Redesigning a nanobody against a Gordonia lipoprotein

The surface this nanobody covered, on an Ltp family lipoprotein from Gordonia, was mostly helical. It mixed methionines and tyrosines, which offer room for hydrophobic packing, with several acidic side chains and a lysine.

The target sequence, possibly a single domain of the protein: MTATGSSQVFEQSPTTGTPGAESLATWEQTSAVAKAKEYLSIMAFSRAGLIDQLEYEGFSTADATYAVTEVEAQGAVDWNEQAAQKARDYRSMTAFSRQGLSEQLEYEGITSTQATYGVDHA

The starting nanobody: EVQLVESGGGLVQPGRSLTLSCAASGFTISDAIMGWYRQAPGKQRELVAAISSLVIKYADSVKGRFTISRDNAKNSIYLQMNSLRPEDTALYYCAAQILYPVDRLYWGQGTQVTVSS

In silico complex, binder last:
């Protein structure tokens, strides 16, 4: 089922000229964004892991995906630093070779570049 | 099925002590980063203490007063809270970060600690 957000009446006036009409986020979208930011303040996630965590909280896949995309658009997450902290989390549990740690990060869907960064800064 | 059941909360006077317990099921706690978080009204949930196989970590505000421990045989973690202050009043959550095969954070339902003069 696709959510049909009919959120619009218009307009917020920004203080400087902003082109185009803005749509209002739904209650669920706004809540999912707030929850995503809360989770990022608690621990590190891969992008896919944060979506999965929001689904565990009861958000639909669509709203969870929207939230993480919005957090990215706002610049509120740095996926390299998330990979570094995830690498530290894994190392707090057991020893890893560099290759083993990189493979674990990539298994979770972290990109090869992010995993390299994460292992280098763990 | 992962379950975390907290107990031990209550109303206590400032300066007193309280021990929280969290019994875990559905996973082995030595495979997780286990932790205590708290949330006061109107505030975000914050880390209090975490324990993994190799590392123990505390929030600065509780360091020296609180001690996290675990008992692998009982699959449980504990939080010993000494020298309690009114600002420690919060809903305390047990949490499990299970890293394998895919990272997931699980929460208990929380136990209330109220420190009232």
């Amino acid at each position: 089922m696709t959510a049909t957000g009919s959120s619009q009446v218009f307009e917020q006036s920004p203080t400087t000229g902003t082109p185009g009409a803005e749509s209002l986020a739904t209650w669920e979208q706004t809540s999912a964004v707030a929850k995503a930011k809360e989770y990022l303040s608690i621990m590190a996630f891969s992008r896919a892991g944060l979506i999965d965590q929001l689904e565990y909280e009861g958000f639909s896949t669509a709203d969870a995906t929207y939230a993480v995309t919005e957090v990215e658009a706002q610049g509120a997450v740095d996926w390299n630093e998330q990979a570094a902290q995830k690498a530290r989390d894994y190392r707090s549990m057991t020893a890893f070779s560099r290759q083993g740690l990189s493979e674990q990060l990539e298994y979770e869907g972290i990109t090869s570049t992010q995993a390299t960064y994460g292992v280098d800064h763990a | 099925e992962v379950q975390l059941v907290e107990s031990g909360g209550g109303l206590v006077q400032p300066g007193r002590s309280l021990t929280l317990s969290c019994a875990a099921s559905g996973f082995t706690i030595s495979d997780a980063i286990m932790g205590w978080y708290r949330q006061a009204p109107g505030k975000q949930r914050e880390l209090v203490a975490a324990i993994s196989s190799l590392v123990i970590k505390y929030a600065d505000s509780v360091k020296g007063r609180f001690t996290i421990s675990r008992d692998n045989a009982k699959n449980s973690i504990y939080l010993q809270m000494n020298s309690l202050r009114p600002e420690d009043t919060a809903l305390y959550y047990c949490a499990a970060q299970i890293l394998y095969p895919v990272d997931r954070l699980y929460w208990g339902q929380g136990t209330q600690v109220t420190v009232s003069s």

None of these binders was made or tested, so every structure and binding effect here is a prediction. Residues are numbered sequentially along each chain, not by an antibody scheme. Each trial altered the best design so far, called the template.

Trial 1 made two changes, V55S in the binder's CDR2 loop and L99F in CDR3, and we'd expect this variant to bind more strongly than the starting design. Leucine 99 had rested against the target's D89 and Y90, with a backbone hydrogen bond to Y90. Phenylalanine lost that bond but also reached target M93, while the serine at 55 only grazed target S92, where valine had packed. An aromatic ring suits tyrosine and methionine neighbors, though the credit could not be assigned to either change alone. Both were carried forward.

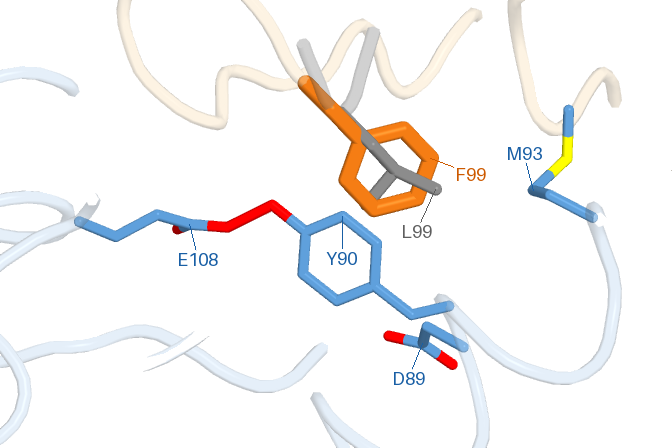
L99F is shown with the old side chain in gray, the new one in orange, and target D89, Y90, M93 and E108 in blue. Here and below, any dashes link polar atoms that lie close in one sampled model; the text goes by what most predictions agree on, which may be fewer bonds.

With R104S applied in trial 2, predicted binding was greatly reduced. This CDR3 arginine had formed a salt bridge with target D52 and lain against target Y56. Serine is short and uncharged, so it probably could do neither job, although the variant could not be placed reliably on the target.

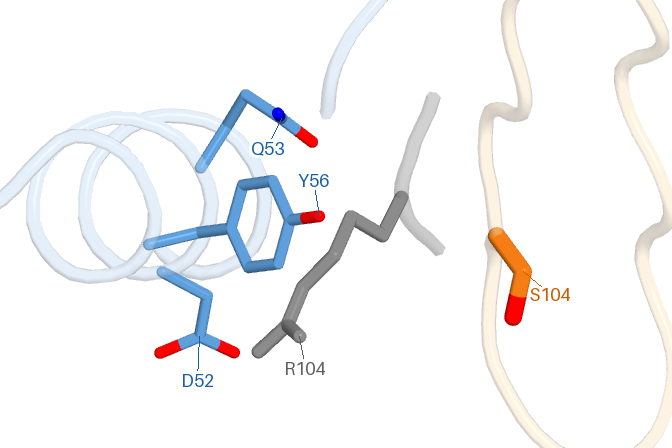
R104S is shown beside target D52, Q53 and Y56.

Trial 3 tried R104L, and computed affinity was lower than the template's. Leucine touched the target's D52 and Q53 but could not form the salt bridge, and a hydrogen bond from binder Q97 to target D89 also disappeared. Hydrophobic bulk seemed a poor substitute for charge, and the arginine stayed.

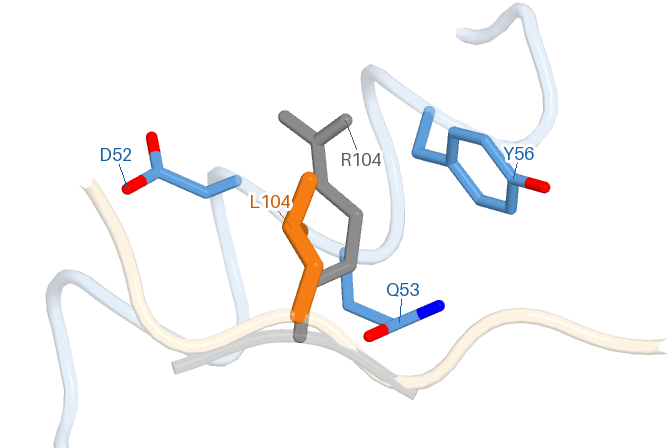
R104L is shown with target D52, Q53 and Y56.

Carrying Q97E in trial 4, the binder was predicted to bind better than the template. This CDR3 position kept its packing against target M43 and traded the hydrogen bond to D89 for a salt bridge with target K86. The new pairing apparently outweighed both the closeness of two negative charges, binder E97 and target D89, and the loss of binder F99's contact with D89. Q97E joined the template.

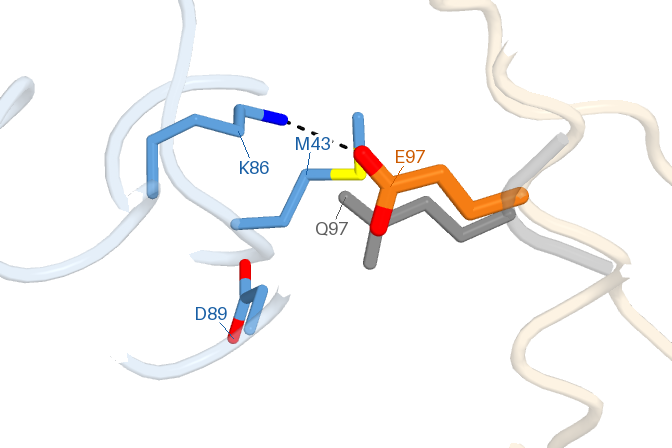
Q97E is shown among target M43, K86 and D89.

For Y106W, in trial 5, we'd expect weaker binding than the template's. Tyrosine and tryptophan both leaned on target Y56 from the end of CDR3, so the contacts did not explain the difference. The tyrosine was kept.

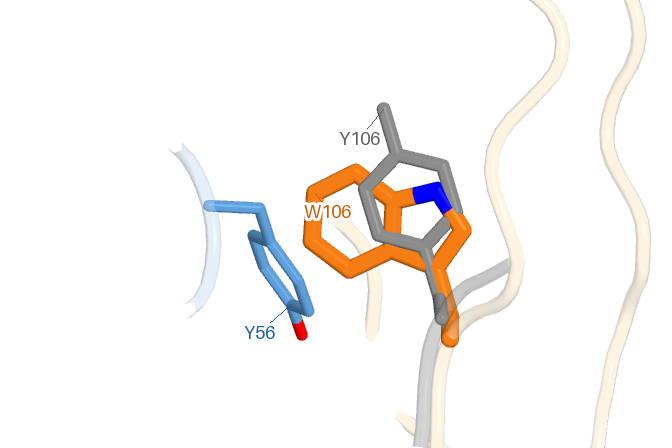
Y106W is shown next to target Y56.

Trial 6 combined Y100F and R104Y in CDR3, and modelled binding fell sharply. In the template, Y100 hydrogen-bonded to target Q104 and sat against target Y107. Phenylalanine lacks the hydroxyl for such a bond, and tyrosine at binder position 104 lacks the charge that had paired with target D52. Either loss could have mattered, but no dependable structure emerged to check, and both changes were dropped.

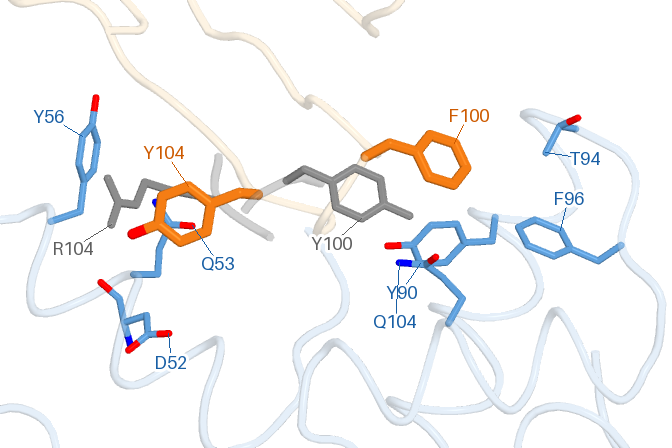
R104Y and Y100F are shown with target residues including D52, Y56, Y90 and Q104.

The E97P variant of trial 7 had far lower predicted affinity than the template. Proline removed the charge that had paired with target K86, and its ring may also have strained the base of CDR3. The binder's position on the target was too uncertain to read new contacts, and the glutamate remained.

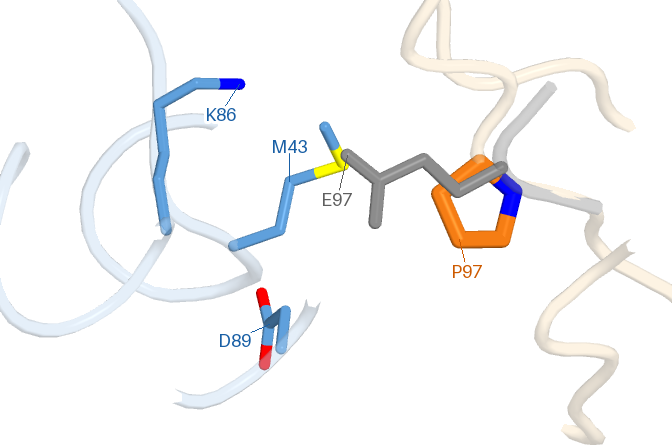
E97P is shown near target M43, K86 and D89.

Carrying A32F in CDR1, the binder of trial 8 was computed to bind worse than the template. Alanine had just brushed target M93, and the much larger phenylalanine found no lasting partner. Nearby, binder S52 lost its hydrogen bonds to target S92, and binder I33 left target D89. New bonds from binder S52 and S55 to the target backbone apparently did not compensate for this rearrangement, and the change was discarded.

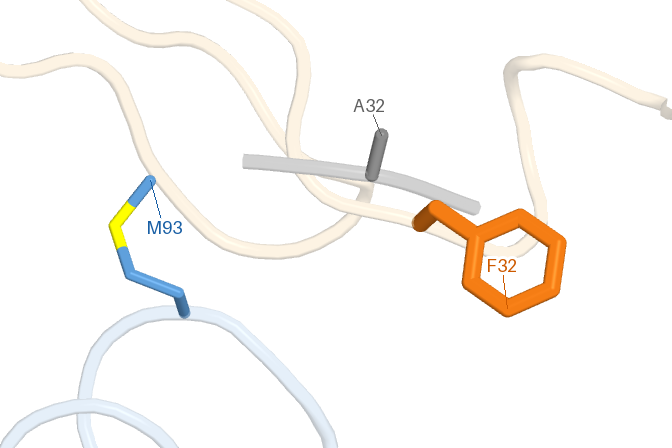
A32F is shown with target M93.

Trial 9 paired A32G with Y100H, and we'd expect much weaker binding than the template's. Glycine skimmed target M93 as alanine had. Histidine stayed against target Y107 but lost the hydrogen bond to target Q104. Elsewhere, binder L105 came away from target Y39, while binder D103 gained packing against target K86. The lost contacts or a more flexible CDR1 might have been responsible, and neither change was kept.

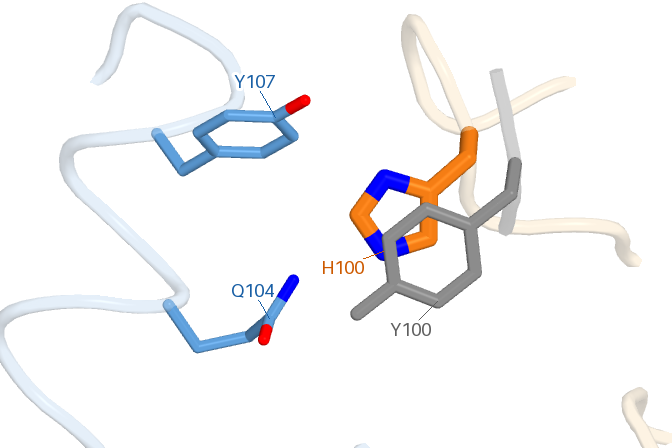
Y100H is shown beside target Q104 and Y107.

With S52N applied in trial 10, predicted binding dropped steeply. This CDR2 serine had hydrogen-bonded to both the side chain and the backbone of target S92, whereas asparagine made only glancing contact with target M93. The backbone-to-backbone bond between binder L54 and target S92 went too, along with some packing by binder I33 and S53. The site seemed too closely fitted for even a modestly larger polar group, and the serine stayed.

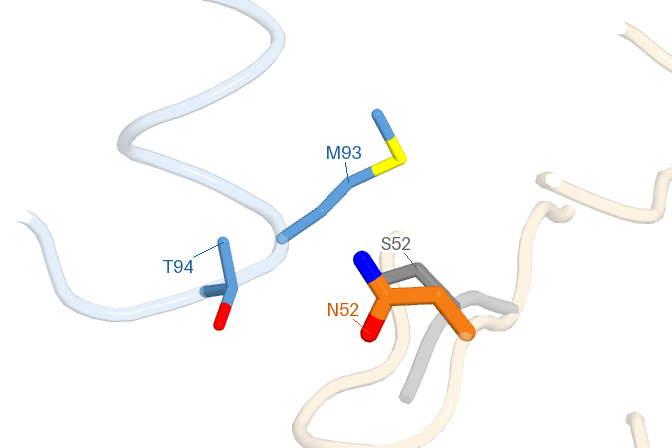
S52N is shown near target M93 and T94, with the old binder laid onto the new pose.

Trial 11 introduced R104H, and computed affinity was far below the template's. Histidine hydrogen-bonded to target D52 and packed against D52, Q53 and Y56, so it had plenty of partners. It is shorter than arginine and mostly neutral, however, which suggested that a hydrogen bond could not stand in for the salt bridge. The template was unchanged.

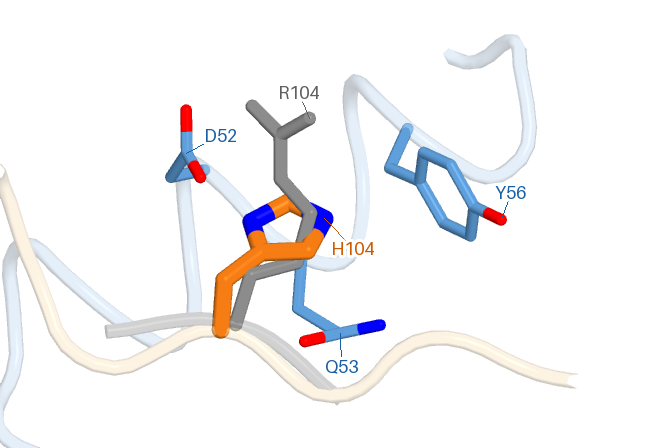
R104H is shown among target D52, Q53 and Y56.

Carrying Y100S and D103F in trial 12, the binder was predicted to bind worse than the template. Serine gave up the contacts with target Q104 and Y107. Phenylalanine found target F45 and removed a negative charge from beside target E108, but sacrificed the aspartate's salt bridge to target K86. Binder E97 lost its bridge to that lysine as well. The new packing probably could not repay the combined losses, and both CDR3 changes were set aside.

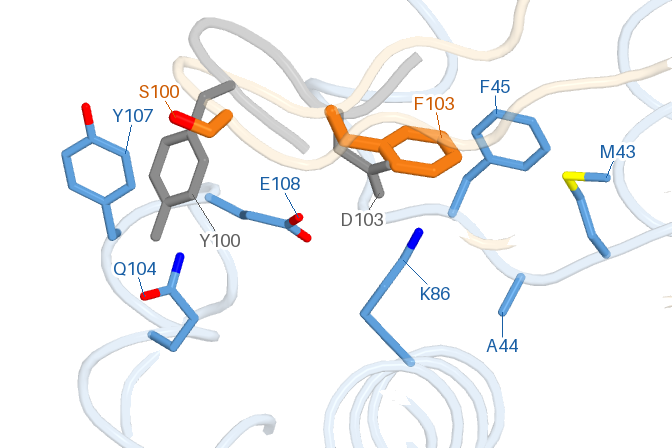
D103F and Y100S are shown with target residues including F45, K86, Q104, Y107 and E108.

For I33L with R104S, in trial 13, we'd expect far weaker binding than the template's. In CDR1, leucine kept isoleucine's contact with target D89 but not with M93, and serine 104 had no stable partner. Other contacts with target M43, M93 and Y107 were lost as the binder's framework gained some, including a salt bridge from R45 to target E38. R104S alone had been very costly on an earlier template, so it could account for this result, leaving the effect of I33L unknown. Neither was adopted.

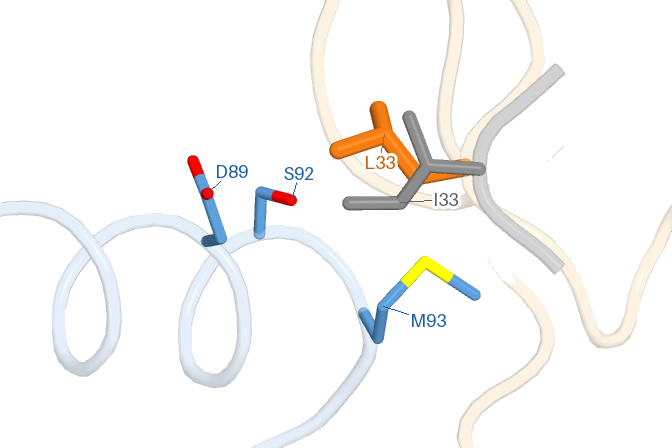
I33L is shown beside target D89, S92 and M93.

Trial 14 applied S55V and F99L, and modelled binding was greatly reduced. These restored the starting residues and their contacts: valine against target S92, and leucine against target D89 and Y90 with its backbone hydrogen bond. The contacts did not explain the drop, but it agreed with trial 1, now with E97 present. Serine and phenylalanine stayed as a pair.

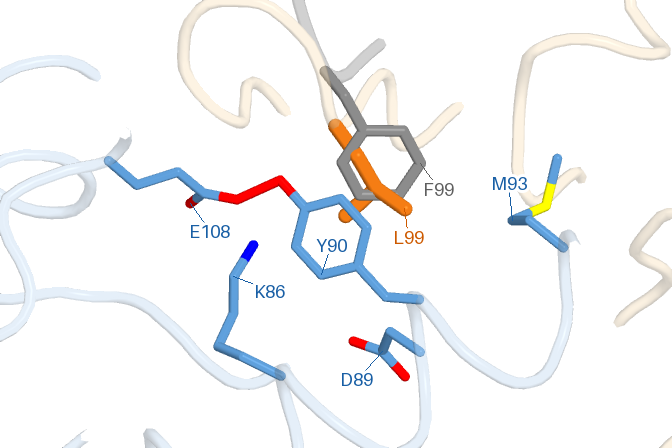
F99L is shown with target K86, D89, Y90, M93 and E108.

The E97K variant of trial 15 had much lower predicted affinity than the template. Lysine still packed against target M43 but reversed the charge pairing, bridging to target D89 while sitting near the positive K86. The two salt bridges were evidently not interchangeable, and complementing K86 seemed to matter more. The glutamate was retained.

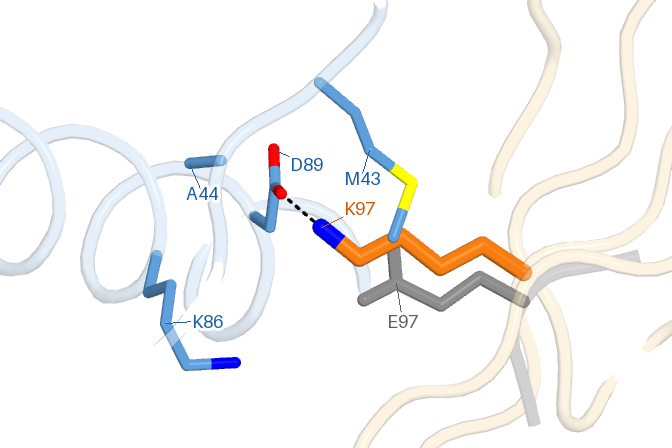
E97K is shown among target M43, A44, K86 and D89.

Carrying S53P in trial 16, the binder was predicted to bind better than the template. Serine and proline both rested against target M93, so the contacts offered no clear reason. Proline restricts the backbone and may have steadied CDR2 between S52 and L54, which both hydrogen-bonded to target S92. The change was kept.

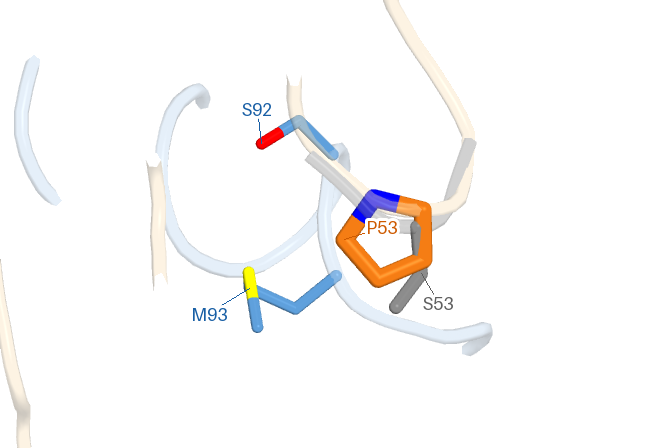
S53P is shown next to target S92 and M93.

The best design overall carried S53P, V55S, Q97E and L99F. It was predicted to bind far better than the starting nanobody, and its interface was modelled with confidence.

Its sequence: EVQLVESGGGLVQPGRSLTLSCAASGFTISDAIMGWYRQAPGKQRELVAAISPLSIKYADSVKGRFTISRDNAKNSIYLQMNSLRPEDTALYYCAAEIFYPVDRLYWGQGTQVTVSS

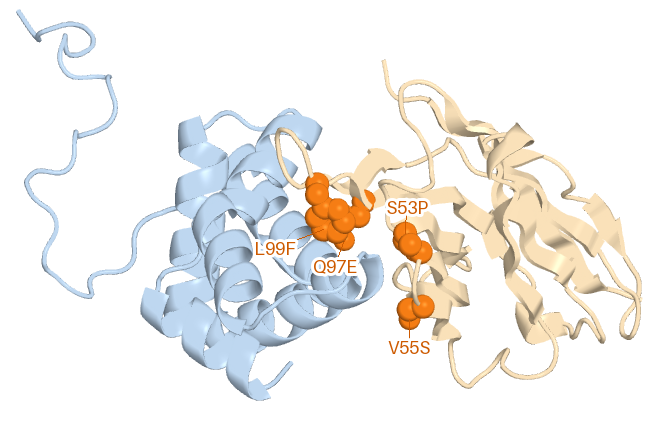
The final complex is shown with the target in pale blue, the binder in pale orange, and side chains that differ from the start as orange spheres.

Against this target, the predictions favored well-placed charges in the binder's CDR3: arginine at 104 for target D52, and glutamate at 97 for target K86, probably helped by aspartate at 103. Around target Y90, S92 and M93, they favored a small hydrogen-bonding serine at binder position 52, proline at 53, and phenylalanine at 99 together with serine at 55. Binder I33, Y37, L54, L105, Y106 and W107 supplied further hydrophobic packing, though most were never varied alone. Tyrosine at 100 also looked worth keeping, on evidence from paired changes only.

The predictions disfavored uncharged replacements at binder position 104, lysine or proline at 97, and the larger side chains tried at 32, 52 and 106. They leaned toward a binder that matched the target's charges and preserved the hydrogen bonds to target S92.